Interviewer: The target is a phage protein from Emmerichvirinae, possibly just one domain of it: MKIKYVNYNYIPVDFHGICLIVPYKFKDGWVAMNDGGTVFAFINRPHSSLGYWLDDKPGFDTETIATVETDIPWCDTIVRVMK

The starting design is a minibinder of 92 residues: SVEERLAAEFLVRVRKAETPQEALAYLEKFVLNYLFAEGREGLIEDFRRFIKERKDDLRSRVAELWRGKRYDELVEYAIEIKDEFLKEIESQ

Folding the sequences together gives this model.
């Protein structure tokens, strides 16, 4: 008997010295922190807007990952999930 | 309608937002998705300029409505912003 309700593949990302875990679907994507400390993962490269990051593609190919506290200006936080 | 579908998606997302910045991001995305659905993605840069010029009012109003859990009013506000933008574009 097998039970296979699982499991999302997650991958680690070094977010300015903080290890965050993102779903595998974002492996070729980005993470960035909005003003206020909420980090999102993006499939498409986002740009900074009015205190938040947003891509110019139709739909919502993003996901909330974490809330962090950092001294880095929010608009400088974007990093690639995998190098 | 396209507007009704996108407004429903916006409502779901703003109810789940954790900050007013997220709510504002979802409002911007609502209008962007509307432009895509109408085949008017060429207006995206114009829309960015439109909201940048109104940044303080947008942030203040969205935060007020979202913090008060006035989600239906927030949806109406997003539609008003979309309509106001399109009206301004058509007057040019």
């Amino acid at each position: 008997m097998k039970i296979k309700y699982v499991n999302y593949n997650y991958i680690p990302v070094d977010f300015h010295g903080i290890c965050l875990i993102v779903p595998y679907k974002f492996k070729d994507g980005w993470v960035a922190m909005n003003d206020g400390g909420t980090v999102f993962a993006f499939i498409n490269r986002p740009h900074s807007s009015l205190g938040y990051w947003l891509d110019d593609k139709p739909g919502f190919d993003t996901e909330t990952i974490a809330t962090v506290e950092t001294d880095i200006p929010w608009c400088d936080t974007i990093v690639r999930v995998m190098k | 309608s396209v507007e009704e579908r996108l407004a429903a998606e916006f409502l779901v997302r703003v109810r789940k937002a954790e900050t007013p910045q997220e709510a504002l991001a979802y409002l911007e995305k609502f209008v962007l998705n509307y432009l895509f659905a109408e085949g008017r993605e060429g207006l995206i840069e114009d829309f960015r300029r439109f909201i940048k010029e109104r940044k303080d009012d947008l942030r203040s109003r969205v935060a007020e409505l979202w913090r008060g859990k006035r989600y239906d009013e927030l949806v109406e506000y997003a539609i008003e912003i979309k309509d106001e933008f399109l009206k301004e574009i058509e007057s040019q």

How does it sit on the target?

Designer: Its second helix lies across the target's Phe40, Tyr52, Leu54 and Phe60. The third helix meets the target's loop residues His47, Leu50 and Asp56, and the first reaches Phe60. These structures, and every verdict on binding here, are predicted rather than measured.

Interviewer: Each mutant changes the running best, which for now is the starting binder. What does valine in place of Ile51 do?

Designer: It is predicted to be harmful. Ile51, on the third helix, rests against the target's Leu50. Valine keeps that contact, and the binder's Arg59 joins in, but being one carbon shorter, valine may cover the leucine less snugly.

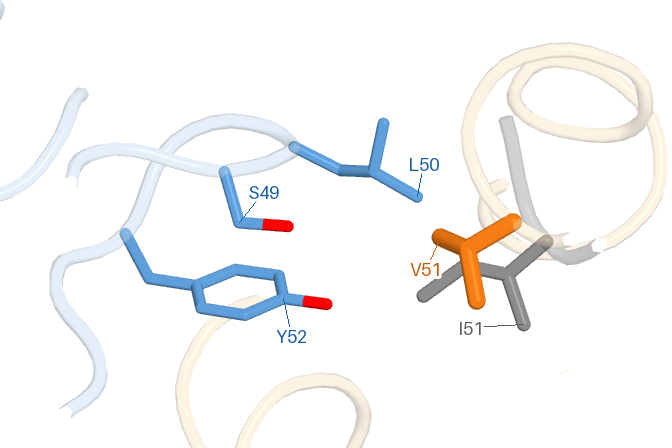
Valine in place of Ile51, with the old side chain gray, the new one orange, and target residues Ser49, Leu50 and Tyr52 blue. Dashes in these pictures mark polar contacts in a single prediction; only those that persist from model to model count as bonds in the text.

Interviewer: What about glycine in place of Lys29, on the second helix?

Designer: That is predicted to be very harmful. The lysine lies against the target's Leu54 and Phe60, forms a salt bridge with Asp55, and hydrogen bonds to the backbone of Asp55, Lys57 and Gly59. Glycine has no side chain to do this work and may also loosen the helix. The mutant has no reliable modelled placement.

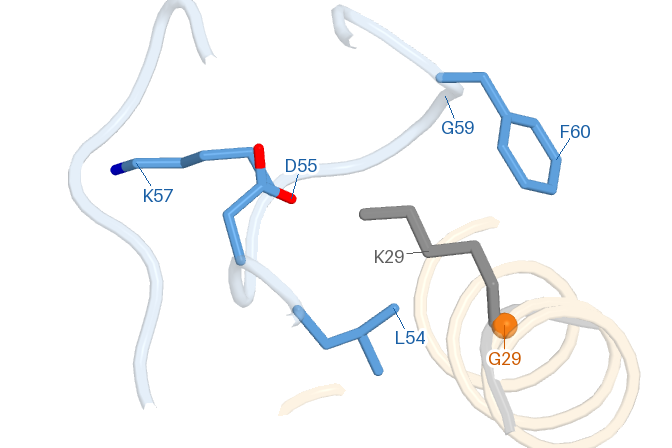
Glycine in place of Lys29, overlaid on the earlier pose, with target residues Leu54, Asp55, Lys57, Gly59 and Phe60.

Interviewer: And tyrosine in place of Ala25, one turn earlier?

Designer: The prediction is that it is harmful. Alanine touches the target's Tyr52, whereas with tyrosine the binder's position becomes uncertain. A broad, rigid ring may be hard to accommodate there.

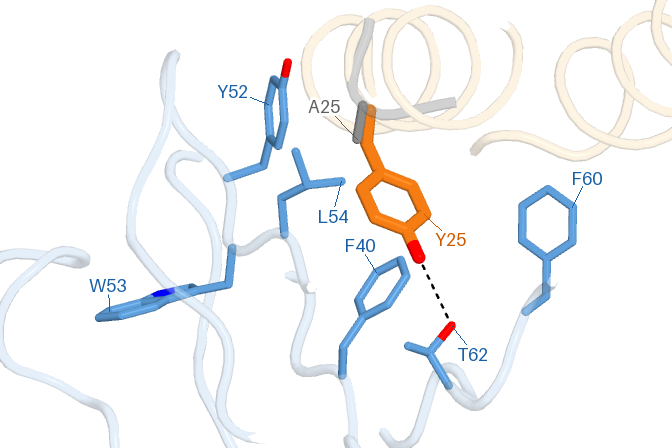
Tyrosine in place of Ala25, with target residues including Phe40, Tyr52, Leu54 and Phe60.

Interviewer: How does threonine in place of Arg48 fare, on the third helix?

Designer: It is predicted to be severely harmful. Arginine leans on the target's His47, hydrogen bonds to it, and pairs with the negative charge of Asp56. Short, uncharged threonine probably cannot span those partners, and no convincing complex emerges.

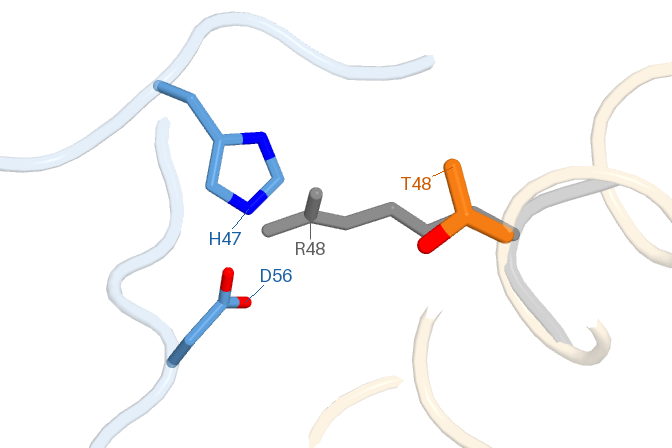
Threonine in place of Arg48, overlaid on the earlier pose, with target residues His47 and Asp56.

Interviewer: What happens with asparagine in place of Ile51?

Designer: This substitution is predicted to be very harmful. Where isoleucine gives the target's Leu50 a hydrophobic partner, asparagine offers a polar amide, and the binder cannot be placed with confidence. Since valine costs less, nonpolar character seems to matter more than exact size.

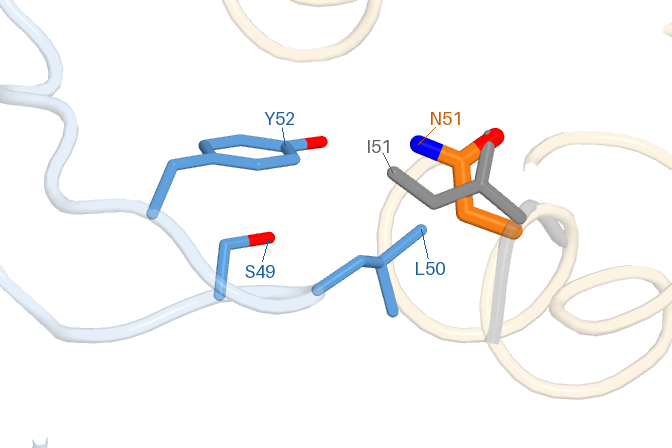
Asparagine in place of Ile51, overlaid on the earlier pose, with target residues Ser49, Leu50 and Tyr52.

Interviewer: And tyrosine in place of Arg48?

Designer: It too is predicted to be very harmful, leaving no dependable arrangement. Tyrosine is large and can hydrogen bond, but it cannot replace the salt bridge to the target's Asp56. Bulk alone appears insufficient.

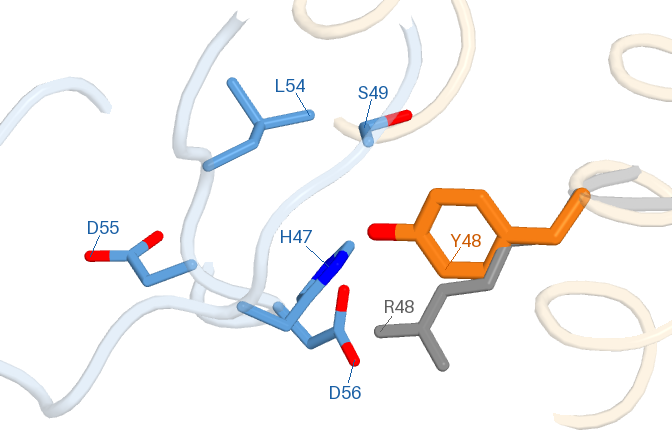
Tyrosine in place of Arg48, overlaid on the earlier pose, with target residues including His47, Asp55 and Asp56.

Interviewer: What of arginine in place of Glu18, in the loop before the second helix?

Designer: Reversing that charge is predicted to be harmless, with no real gain. Glutamate only grazes the target's Thr67. Arginine settles against the target's Thr64, and the binder's Arg59 adds a hydrogen bond to the target's backbone at Leu50. These extra contacts apparently count for little, and Glu18 stays.

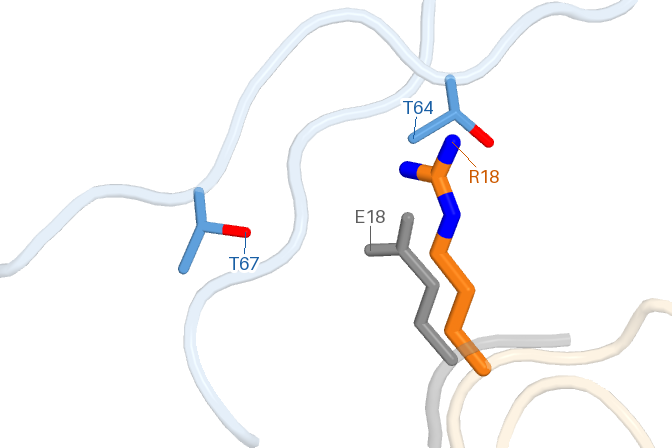
Arginine in place of Glu18, with target residues Thr64 and Thr67.

Interviewer: How about serine in place of Glu22, on the second helix?

Designer: The predicted effect is neutral. Glutamate lies against the target's Phe40, while the shorter serine just brushes that ring and Asn34. This packing seems dispensable in the starting design, which remains the running best.

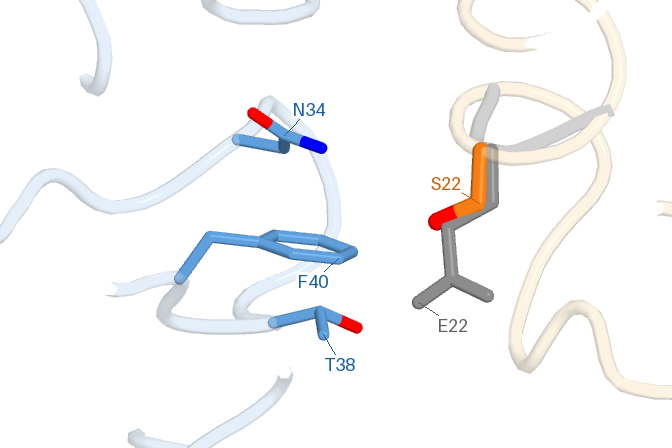
Serine in place of Glu22, with target residues Asn34, Thr38 and Phe40.

Interviewer: And next door, threonine in place of Gln21?

Designer: That is predicted to be helpful, and the mutant becomes the running best. Glutamine only skims the target's Asp35, Gly51 and Tyr52, but threonine sits against Tyr52. A compact side chain with a methyl group may suit the aromatic surface better than a long, flexible amide.

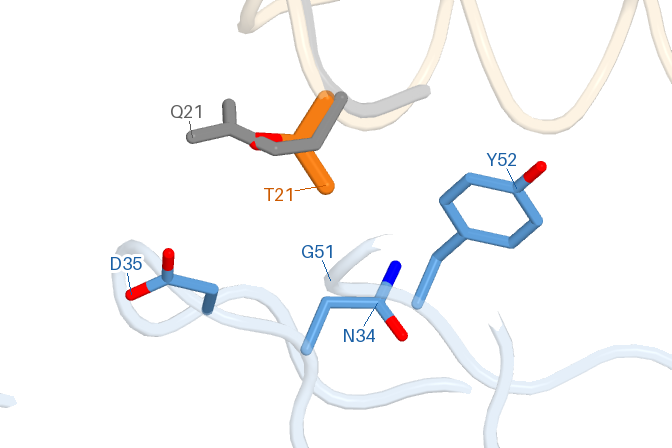
Threonine in place of Gln21, with target residues Asn34, Asp35, Gly51 and Tyr52.

Interviewer: With Thr21 carried forward, what does alanine in place of Arg13 do?

Designer: It is predicted to be highly harmful. Arg13 reaches from the first helix to the target's Phe60, and with alanine the docking is unreliable. Arginine's long chain and flat tip can cover an aromatic ring, which alanine is probably too short to reach.

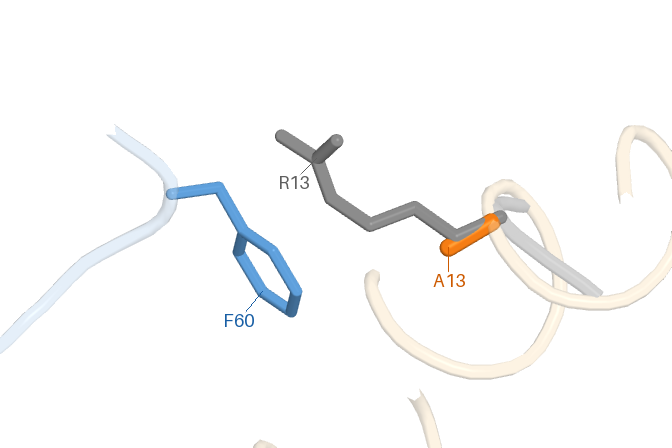
Alanine in place of Arg13, overlaid on the earlier pose, with target residue Phe60.

Interviewer: What about glutamine in place of Phe36, farther along the second helix?

Designer: The prediction marks it as very harmful. Phenylalanine lies along the target's loop at Asp56, Lys57 and Pro58, while the glutamine mutant finds no trustworthy fit. Aromatic rings often pack well against proline, and a flexible polar side chain is probably a poor stand-in.

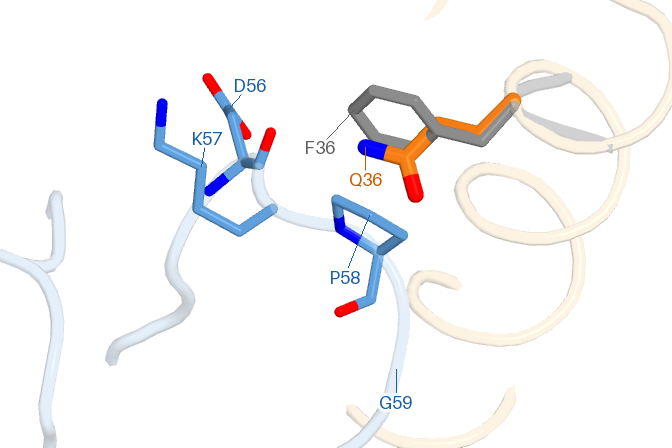
Glutamine in place of Phe36, overlaid on the earlier pose, with target residues Asp56, Lys57, Pro58 and Gly59.

Interviewer: And methionine in place of Ala25?

Designer: It is predicted to be very helpful, and it joins Thr21 in the running best. Methionine keeps alanine's contact with the target's Tyr52 and extends to Phe40. The binder's Glu22 also gains a hydrogen bond to the target's Asn34 and contact with Thr38. A flexible, unbranched chain can plausibly thread between aromatic rings where tyrosine cannot.

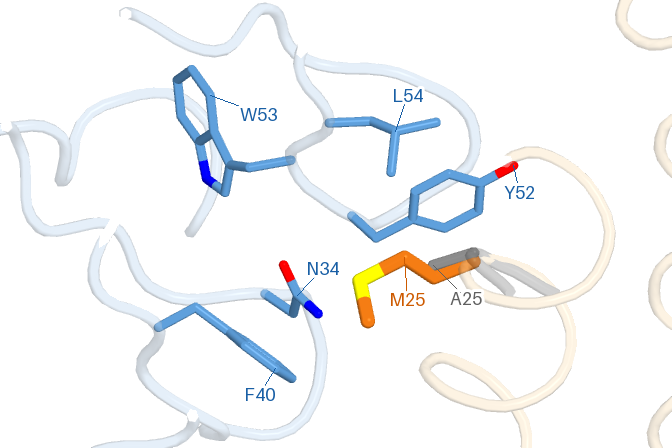
Methionine in place of Ala25, with target residues including Asn34, Phe40, Tyr52 and Leu54.

Interviewer: How does leucine in place of Lys29 turn out?

Designer: Very harmful, according to the prediction, with no well-defined binding position. Leucine could in principle meet the target's Leu54 and Phe60, but it has no charged tip for Asp55 or the loop backbone. Losing those polar links is a likely cause.

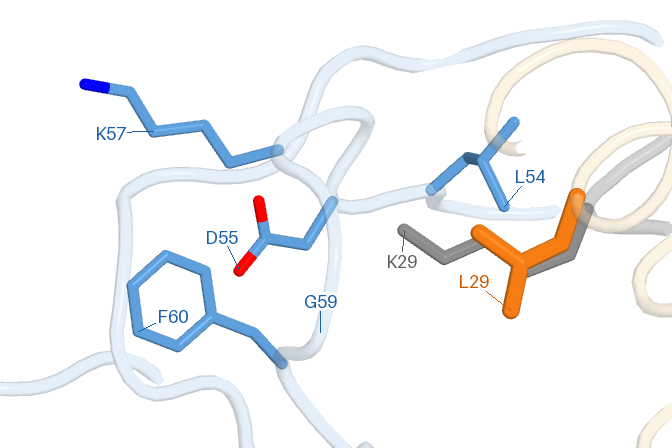
Leucine in place of Lys29, with target residues Leu54, Asp55, Lys57, Gly59 and Phe60.

Interviewer: What does proline in place of Glu18 do?

Designer: This one is predicted to be helpful and is carried forward. By now Glu18 rests on the target's Thr38, and proline does the same. The gains lie nearby: the binder's Thr21 touches the target's Asn34 and hydrogen bonds to Asp35, while the binder's Met25 reaches the target's Phe60. Proline restricts the backbone, so it may steady the loop and help seat the second helix.

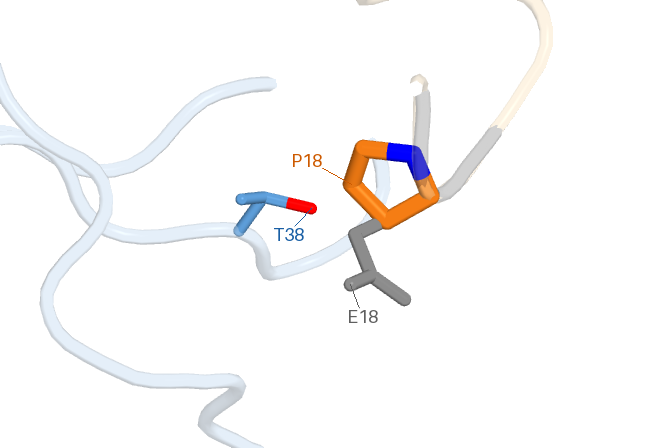
Proline in place of Glu18, with target residue Thr38.

Interviewer: And lysine in place of Arg48?

Designer: It is predicted to be harmless but no improvement, so Arg48 stays. Lysine preserves the packing and hydrogen bond with the target's His47, as well as the salt bridge to Asp56. Set beside threonine and tyrosine, it suggests that this position needs both reach and positive charge.

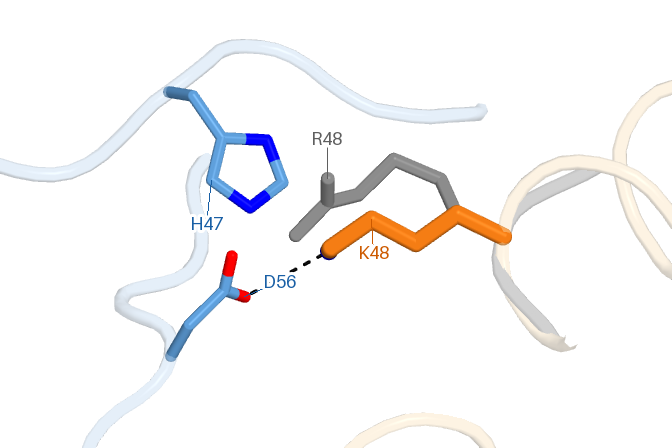
Lysine in place of Arg48, with target residues His47 and Asp56.

Interviewer: What about methionine in place of Lys29?

Designer: The substitution is predicted to be harmful. Methionine still touches the target's Leu54, but the salt bridge and backbone hydrogen bonds disappear. The target's Phe60 loses contact with this position and with the binder's Arg13, Met25 and Tyr26, so lysine may hold that loop in place for its neighbours. Methionine's lysine-like shape could explain why it costs less than glycine or leucine, though the surrounding designs differ.

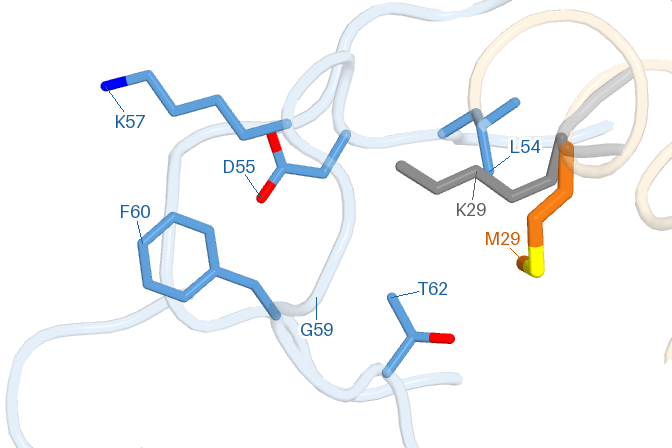
Methionine in place of Lys29, with target residues including Leu54, Asp55, Lys57, Gly59 and Phe60.

Interviewer: And isoleucine in place of Met25?

Designer: That is predicted to be very harmful. In the running best, methionine touches the target's Phe40, Phe42, Tyr52, Leu54 and Phe60, of which isoleucine keeps only Phe40 and Tyr52. The binder's Pro18 and Leu24 part from the target's Thr38 and Leu50 respectively, and its Glu28 loses a hydrogen bond to the target's Ser49. A new contact between the binder's Lys52 and the target's Leu50 does not make up for this. Isoleucine is shorter and branches near the backbone, so it probably cannot reach as deep.

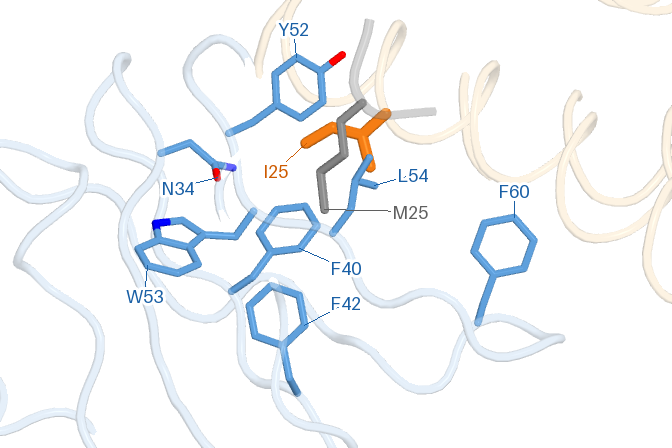
Isoleucine in place of Met25, with target residues including Phe40, Phe42, Tyr52, Leu54 and Phe60.

Interviewer: Which design comes out best overall?

Designer: The one with proline in place of Glu18, threonine in place of Gln21 and methionine in place of Ala25. It is predicted to be far better than the start, and its interface is modelled with confidence.

Its sequence is: SVEERLAAEFLVRVRKAPTPTEALMYLEKFVLNYLFAEGREGLIEDFRRFIKERKDDLRSRVAELWRGKRYDELVEYAIEIKDEFLKEIESQ

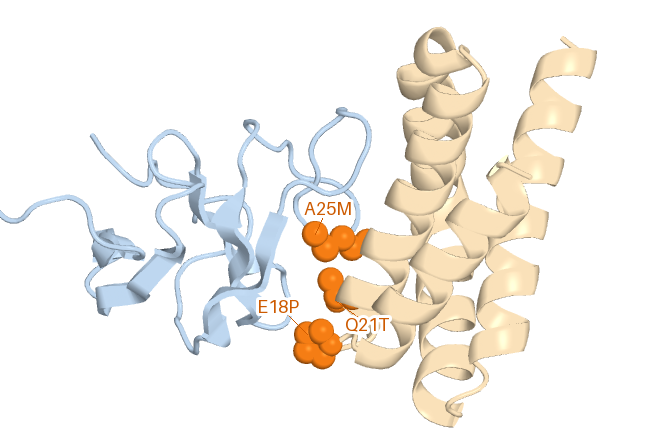
The whole final complex, with the target pale blue, the binder pale orange, and the side chains that differ from the start as orange spheres.

Interviewer: So what does this target want from a binder?

Designer: The predictions favor a long, flexible hydrophobic side chain at binder position 25, with methionine reaching among the target's Phe40, Phe42, Tyr52, Leu54 and Phe60. They also favor long, positively charged side chains facing the target's acidic loop: lysine at 29 for Asp55 and the nearby backbone, and arginine or lysine at 48 for Asp56 and His47.

Around these, they favor keeping the binder's Arg13 on the target's Phe60, its Phe36 along the target's loop at Pro58, and its Ile51 on the target's Leu50. Threonine at 21 and proline at 18 refine the modelled fit. Position 22 tolerates serine in the starting design, though its glutamate later gains hydrogen bonds.

What they disfavor is tyrosine or isoleucine at 25, losing the charge at 29 or 48, trimming 13 or 51, and putting a polar amide at 36 or 51.